Researcher: The target is 2,3,4,5-tetrahydropyridine-2,6-dicarboxylate N-acetyltransferase.

Target sequence: MKTPEIAESVFVAPDAVILGDVHIGEDCSIWFHTVIRAEDASVRIGEGTNIQDNSVVHVDKGHPVTIGNQVTVGHGAIIHGCRIGDNTLIGMGAILLNGAVIGKNCIIGAGALVTQNTIVPDNSMVIGSPASVKRQVLEREVESNCRNAEIYIKEGKDYADFFRKKQ

Starting nanobody, numbered sequentially rather than by an antibody scheme: EVQLLESGGGEVQPGGSLRLSCAASGFTVSDYVMSWYRQAPGKQREWVSHIEDSGSIAYAESVKGRFTISRDNAKNTLYLQMSSLRAEDTAVYYCARLDSYGHIDNYVWGQGTLVTVKP

In silico complex, binder last:
């Protein structure tokens, strides 16, 4: 099993589990009880992305995960074998299934079920189980996604410092 | 009392044009995100276009280049200019006011106006 490649600036919570062919870019934060497991395909995470508490990132053979820059993955989300564009917000408890392709600047509503092979265009507000596009995101929502990601970049650095001092 | 009253629907030939109006009362249209939605028989209501309080405009891909959203702040009225109409544009068109943050369940709806594009 390949060893994860995690950039120096990334905060990884002490109880997070990261195994396999995983690459995590600069300024990301991986929060408590998160599991990222890439045994049969790769996981690639860009820069400034946060994966919040209790989230699962997993793959299947032929179904890697790519997560872009400044993506927010809300608490308890399941990211399974799919692709997520930059500055998208994945609501808490959302489930994204194999082959789904989520554009950039999207909002996936809390608890949404994005079924297999679903294509979500850029700038989409998506809700429901099964999920469907409700509308285009507002300009202020794109800006809010950006601010949320920036907040977590700072929080990740603060928590990395906190746990370093506890050593 | 907050109200939205749509008008301007009717029957039109393919390739034709219609202008829908939505007269608002009880609030100022320029303070809100204002939207058009449509619902064809047997289908879910779908988003068509919106204009944000900032003036930013967006369109569904299916109507881009054919529909134009606008507002007249002096008349407190939202418009949808529809051109190059197609059979698949047949639907009841609804005006909607969204709150400042676009909450899913915090819409004010009009009663709708029917647009029929004859085959």
């Amino acid at each position: 099993m390949k060893t994860p490649e995690i950039a120096e600036s990334v905060f990884v919570a002490p109880d997070a589990v990261i195994l396999g062919d995983v690459h995590i870019g600069e300024d990301c934060s991986i929060w408590f009880h998160t599991v990222i497991r890439a045994e049969d395909a790769s996981v690639r995470i860009g820069e400034g992305t946060n994966i919040q508490d209790n989230s699962v990132v997993h793959v299947d053979k032929g179904h890697p995960v790519t997560i872009g820059n400044q993506v927010t993955v809300g608490h308890g989300a399941i990211i399974h074998g799919c692709r997520i564009g930059d500055n998208t917000l994945i609501g808490m408890g959302a489930i994204l299934l194999n082959g789904a392709v989520i554009g950039k600047n999207c909002i996936i509503g809390a608890g949404a079920l994005v079924t297999q092979n679903t294509i979500v265009p850029d700038n989409s507000m998506v809700i429901g189980s099964p999920a469907s596009v409700k509308r285009q995101v507002l300009e202020r929502e794109v800006e809010s996604n950006c601010r949320n990601a920036e907040i977590y970049i700072k929080e990740g650095k603060d928590y990395a410092d906190f746990f370093r001092k506890k050593q | 009392e907050v109200q939205l009253l749509e008008s301007g629907g009717g029957e039109v030939q393919p390739g034709g044009s219609l202008r829908l109006s939505c007269a608002a009362s009880g609030f100022t249209v320029s303070d809100y995100v204002m939207s058009w939605y449509r619902q064809a028989p047997g289908k879910q209501r779908e988003w068509v276009s919106h204009i944000e309080d900032s003036g930013s405009i967006a369109y569904a891909e299916s109507v881009k280049g054919r529909f134009t959203i606008s507002r007249d702040n002096a008349k407190n009225t939202l418009y949808l200019q529809m051109s190059s109409l197609r059979a698949e544009d047949t639907a009841v068109y609804y005006c909607a006011r969204l709150d400042s943050y676009g909450h899913i369940d915090n819409y004010v709806w009009g009663q709708g106006t029917l647009v029929t594009v004859k085959p």

Modeller: All structures and binding changes here are computed predictions, not measurements.

Researcher: Were the binder to carry H103N, how would it fare against the starting design?

Modeller: Likely on par. The binder's His103, in CDR3, has no steady contact with the target, and neither does asparagine, which may be why the swap matters so little. The starting design remains the best design so far.

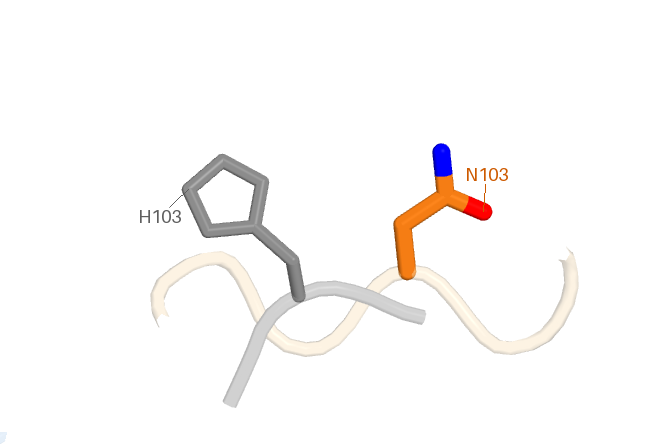
H103N, with the old side chain gray and the new one orange; target residues, blue in close-ups, are too distant to appear here. Dashes in these pictures mark polar contacts in a single prediction; the text counts only contacts that most of the models share.

Researcher: Does H50G/E52H/S100K reduce binding?

Modeller: Yes, predicted binding drops sharply. In the binder's CDR2, His50 rests against the target's Gln136 and Leu138, while Glu52 lies on Leu138 and Glu139 and hydrogen-bonds to the Glu139 backbone. In CDR3, Ser100 makes a backbone hydrogen bond to the target's Arg140. The variant has no reliable pose. Glycine may leave a gap and lysine may repel Arg140, but I can't separate the effects.

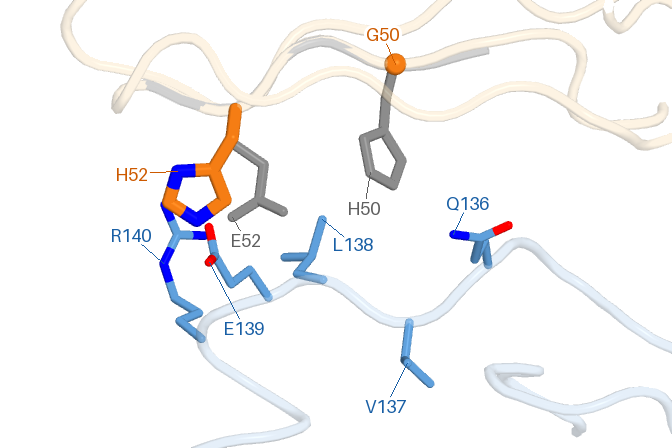
E52H and H50G overlaid on the earlier pose, with target residues Gln136 to Arg140.

Researcher: What is your verdict on D53W/S56K/A58S: a help, a hindrance, or neither?

Modeller: A major predicted hindrance. In the binder's CDR2, Asp53 forms a salt bridge with the target's Arg140, Ser56 hydrogen-bonds to its Glu139, and Ala58 sits against its Gln136. Tryptophan cannot keep that salt bridge, though any of the swaps could be why no convincing complex emerges.

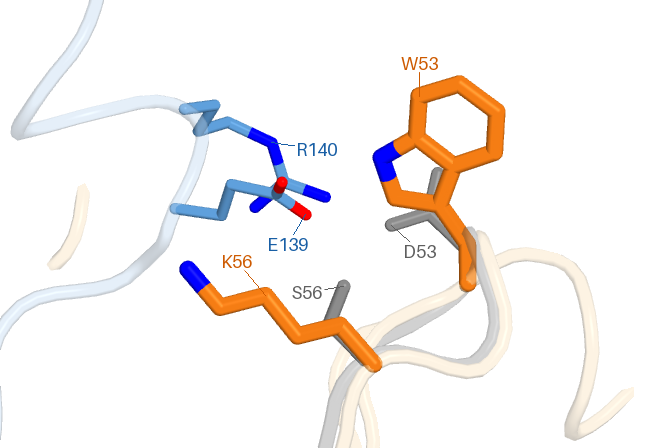
D53W and S56K overlaid on the earlier pose, with the target's Glu139 and Arg140.

Researcher: Does A58T alone make this a better binder?

Modeller: No, it is predicted to be a far worse one, with no dependable placement on the target. The binder's Ala58 meets the target's Gln136 with just a methyl group. Threonine branches close to the backbone and adds a hydroxyl, which this contact may not accommodate.

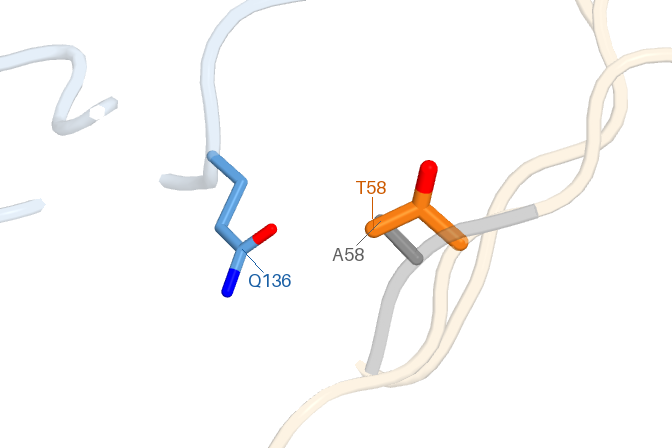
A58T beside the target's Gln136.

Researcher: How would I104S change engagement with the target?

Modeller: It greatly weakens predicted engagement. The binder's Ile104, in CDR3, only grazes the target's Ile127 and Lys134, yet with the smaller, polar serine the whole pose becomes uncertain. Such light contacts don't explain so large a loss.

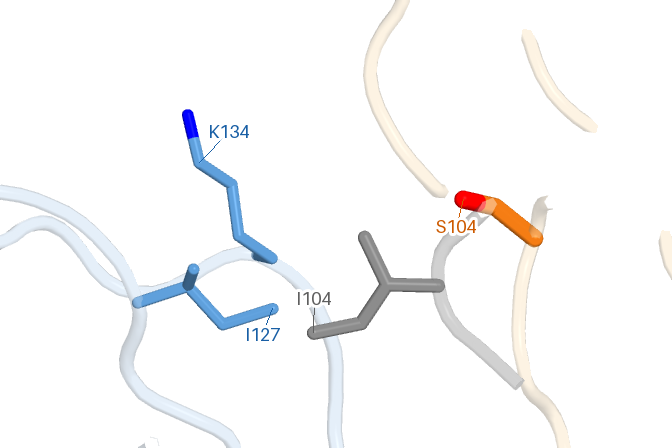
I104S with the target's Ile127 and Lys134.

Researcher: How would a binder carrying A58Q fare against the best design so far?

Modeller: Likely far worse. Glutamine puts a long polar side chain where alanine fits against the target's Gln136, and no trustworthy pose results. Together with A58T, this suggests that the starting interface prefers something small at binder position 58.

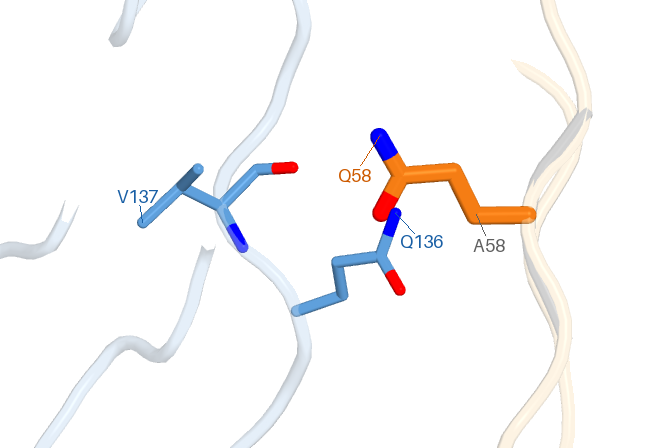
A58Q overlaid on the earlier pose, with the target's Gln136 and Val137.

Researcher: Does H50A/D53L/Y107F reduce binding?

Modeller: Yes, the predicted reduction is large. The binder gives up the His50 ring that lies on the target's Gln136 and Leu138, the Asp53 charge that pairs with Arg140, and the hydroxyl of CDR3's Tyr107, a residue that just brushes the target's Arg135. No clear binding mode remains. Lost packing and charge pairing are plausible causes, but neither is isolated.

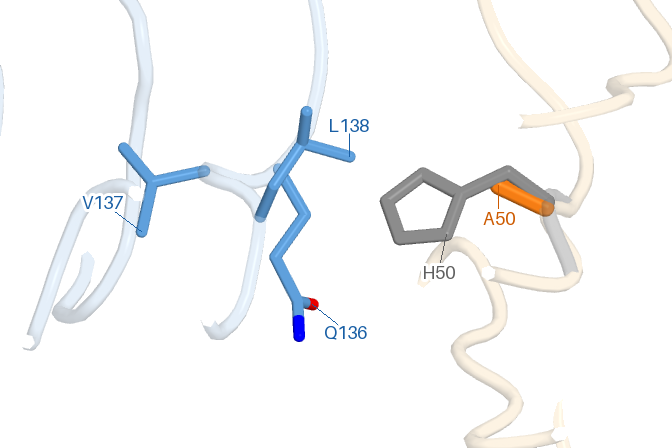
H50A overlaid on the earlier pose, with the target's Gln136, Val137 and Leu138.

Researcher: Is H50K/S100D/Y107Q a help, a hindrance, or neither?

Modeller: A large hindrance to modelled binding, leaving the pose unresolved. A flexible, charged lysine replaces the flat ring beside the target's hydrophobic Leu138, which seems a poor match. The binder also changes the serine near the target's Arg140 and loses the aromatic ring near its Arg135, so the blame may be shared.

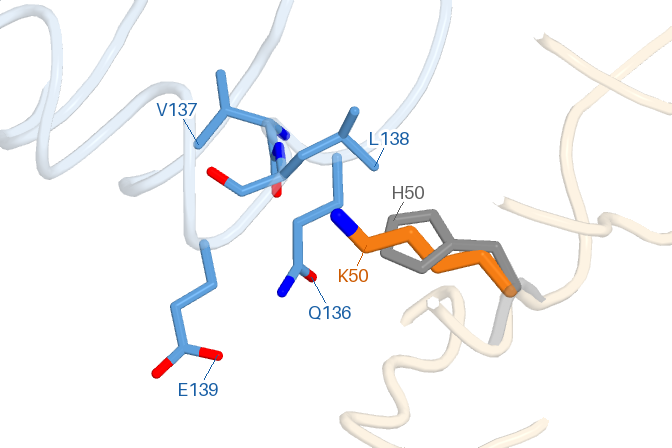
H50K overlaid on the earlier pose, with target residues Gln136 to Glu139.

Researcher: Does E52Q/L98V/Y107F make a better binder?

Modeller: No, a much worse one in the predictions. The binder's Glu52 sits near the target's Glu139, so glutamine could in principle ease repulsion, and CDR3's Leu98 and Tyr107 hardly reach the target's Arg135. Yet the variant cannot be placed with confidence. The swaps are conservative, and the contacts don't single out a cause.

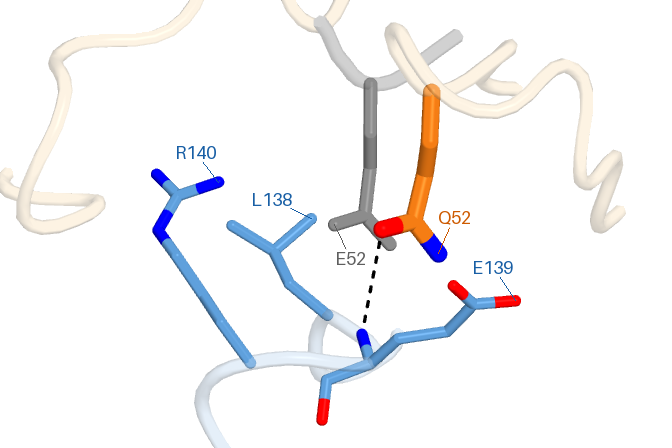
E52Q with the target's Leu138, Glu139 and Arg140.

Researcher: How would E52A on its own change engagement?

Modeller: It is expected to weaken it severely, and no settled pose appears. Alanine removes the like charge near the target's Glu139, but is too short to keep the same packing on Leu138 and Glu139, and its side chain cannot hydrogen-bond. I infer that the contacts of the binder's Glu52 outweigh any repulsion.

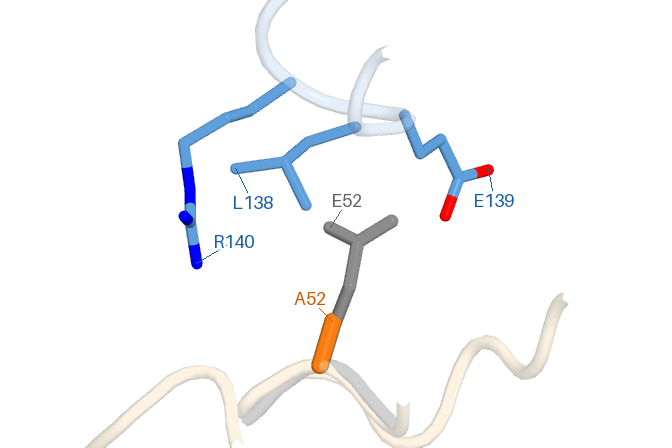
E52A overlaid on the earlier pose, with the target's Leu138, Glu139 and Arg140.

Researcher: Were the binder to carry S100E, how would it compare?

Modeller: Likely far worse than the best design so far. Glutamate might seem a natural partner for the target's Arg140, but no credible complex is predicted. The binder's Ser100 meets that arginine through a backbone hydrogen bond, so perhaps a longer, charged side chain disturbs the local loop geometry.

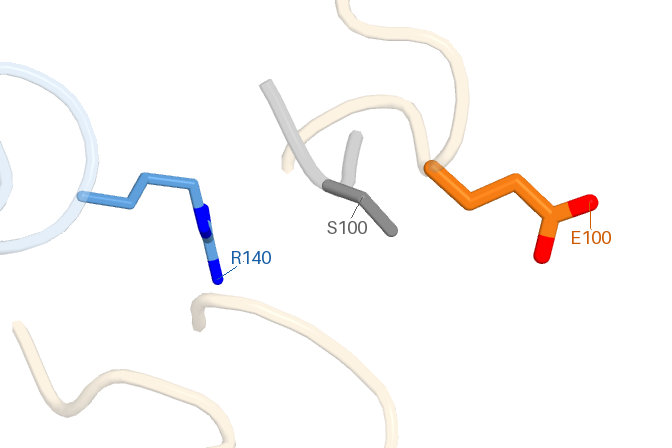
S100E overlaid on the earlier pose, with the target's Arg140.

Researcher: Does Y107V reduce binding?

Modeller: Yes, computed binding falls steeply, and the binder's position becomes unclear. Its Tyr107 makes only glancing contact with the target's Arg135, too little to account for this. The large ring may support CDR3's shape in a way valine cannot.

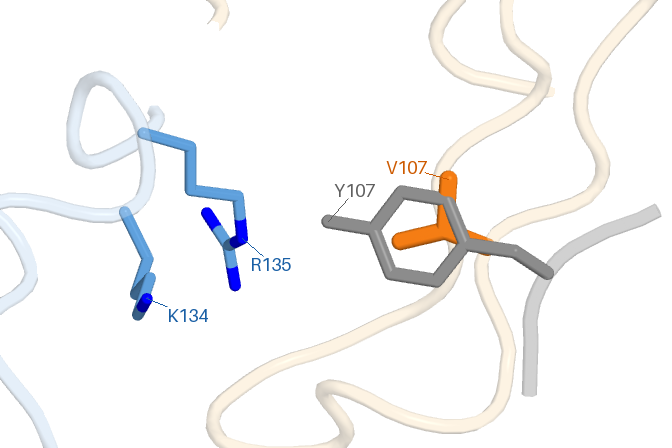
Y107V with the target's Lys134 and Arg135.

Researcher: What is your verdict on H50T?

Modeller: A serious hindrance to predicted binding, with no well-defined pose. Threonine probably cannot span the target's Gln136 and Leu138 as histidine does. This swap isolates binder position 50, and agrees with the losses in the combined designs carrying glycine, alanine or lysine there. The starting design is still the best design so far.

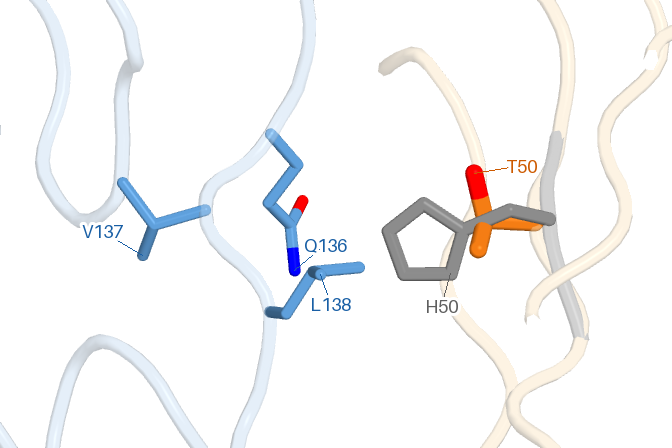
H50T overlaid on the earlier pose, with the target's Gln136, Val137 and Leu138.

Researcher: Does D99E/G102L/I104S make a better binder?

Modeller: Yes, it is predicted to be far better. Beforehand, these CDR3 residues only skim the target: Asp99 at Arg140, Gly102 at Arg135 and Glu141, and Ile104 at Ile127 and Lys134. None of their replacements holds a steady contact, but the binder's unchanged Asp105 gains a salt bridge with the target's Arg135.

That suggests the loop settles differently, perhaps because leucine restricts a backbone that glycine leaves flexible, though no single swap can take the credit. Since I104S alone is strongly unfavorable, its companions evidently matter. This becomes the best design so far, and all three swaps carry forward.

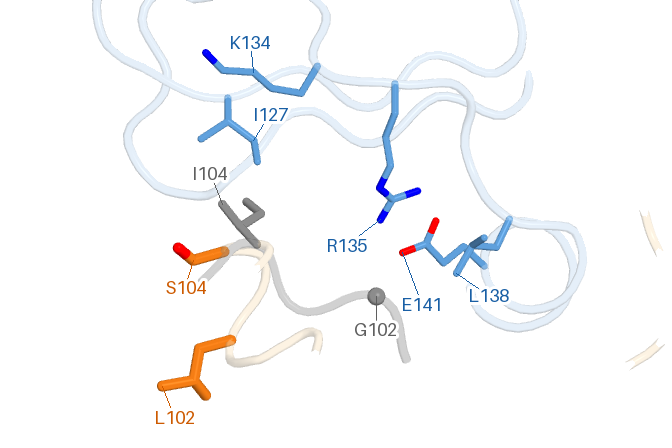
I104S and G102L with the target's Ile127, Lys134, Arg135, Leu138 and Glu141.

Researcher: How would A58K/E99D/S100D change that design's engagement?

Modeller: It weakens predicted engagement, despite adding contacts. The binder's Ala58 now only brushes the target's Gln136, whereas Lys58 lies against it, hydrogen-bonds to the Val137 backbone and forms a salt bridge with Glu139. Binder position 100 goes from no steady contact to a salt bridge with the target's Arg140, while position 99 stays disengaged. The binder's Tyr59 also gains a backbone hydrogen bond to Gln136.

These contacts don't explain the loss, though charge pairs may fail to repay the cost of shedding water. The swaps are not kept.

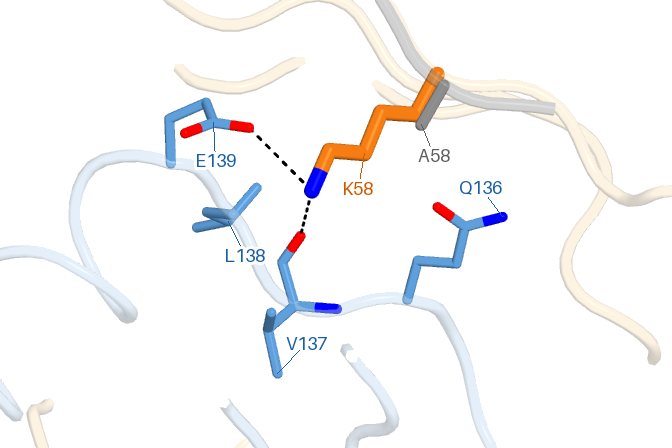
A58K with target residues Gln136 to Glu139.

Researcher: How would V33L/S56D/A58K fare against the best design so far?

Modeller: Likely far worse, with no reliable bound arrangement. The binder's Val33, in CDR1, nestles against the target's Leu138, where leucine may crowd it. Aspartate at binder position 56 puts a negative charge beside the target's Glu139, in place of a hydrogen-bond donor, and position 58 grows much larger. Any of these could contribute.

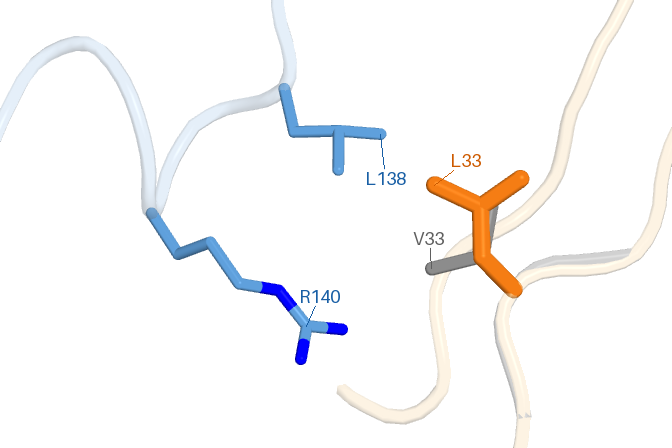
V33L overlaid on the earlier pose, with the target's Leu138 and Arg140.

Researcher: Does S56K alone reduce binding?

Modeller: Yes, it reduces predicted binding. The binder's Ser56 sits against the target's Glu139 and hydrogen-bonds to it, while lysine scarcely touches it despite the opposite charge. The binder's Glu52 also no longer has its like charge close to Glu139, but any relief is insufficient. A short, well-placed hydroxyl seems to suit this spot better, and serine stays.

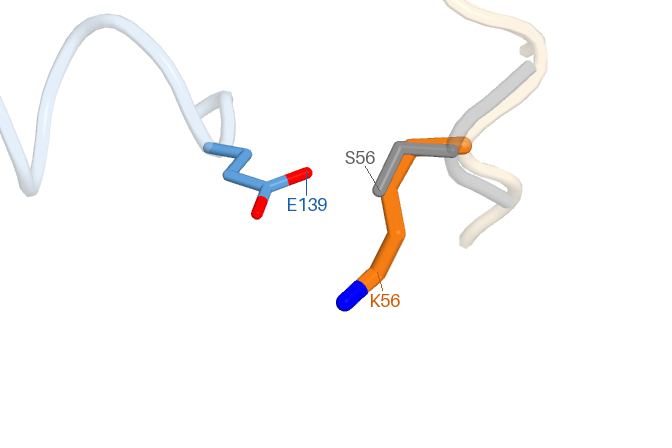
S56K beside the target's Glu139.

Researcher: Is D105L a help, a hindrance, or neither?

Modeller: A predicted help. The binder loses the salt bridge between CDR3's Asp105 and the target's Arg135, but Leu105 settles against the target's Met125, Ile127, Lys134 and Arg135. Two hydrophobic side chains and the hydrocarbon stems of lysine and arginine plausibly make a better seat for leucine than for a carboxylate.

Elsewhere, the binder's Ser54 gains a hydrogen bond to the target's Glu139, Leu102 meets the target's Ser144, and His103 gains a backbone hydrogen bond to the target's Glu141. The swap is kept.

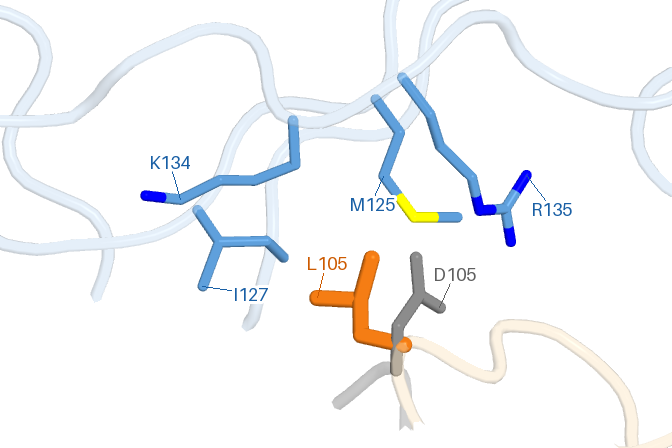
D105L with the target's Met125, Ile127, Lys134 and Arg135.

Researcher: Which design is best overall?

Modeller: The one carrying D99E/G102L/I104S/D105L. It is predicted to bind far better than the start, with a confidently modelled interface.

Its sequence: EVQLLESGGGEVQPGGSLRLSCAASGFTVSDYVMSWYRQAPGKQREWVSHIEDSGSIAYAESVKGRFTISRDNAKNTLYLQMSSLRAEDTAVYYCARLESYLHSLNYVWGQGTLVTVKP

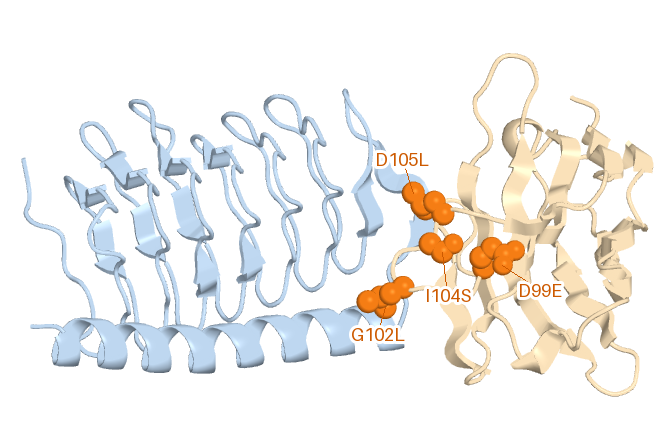
The whole final complex, with the target pale blue, the binder pale orange and side chains that differ from the start as orange spheres.

Researcher: So what does this target want from a binder?

Modeller: The predictions favor keeping the original residues that face the target's stretch from Lys134 to Arg140. The binder's Val33, His50 and Glu52 gather around the target's Leu138, while the His50 ring and small Ala58 meet its Gln136. From the framework, Trp47 covers the target's Arg135 and Gln136, and Tyr37 hydrogen-bonds to its Lys134 backbone. The binder's short Ser54 and Ser56 hydrogen-bond to the target's Glu139, and acidic Asp53 pairs with its Arg140.

The predicted gains come from swaps in CDR3, with hydrophobic Leu105 on the target's Met125 and Ile127 patch the only one isolated. In the final design, the binder's Leu102 lies against the target's helix at Glu141 and Ser144, His103 now rests on the target's Ile107, Met125 and Glu141, and Ser104 makes a backbone hydrogen bond to the target's Arg135.

The predictions disfavor shrinking the binder's His50, Glu52 or Tyr107, enlarging Ala58, and making I104S without its companion swaps. Every design that adds a charge at binder position 56, 58 or 100 also fares worse, even when new salt bridges form. They favor close packing and short hydrogen-bonding side chains over extra charge pairs.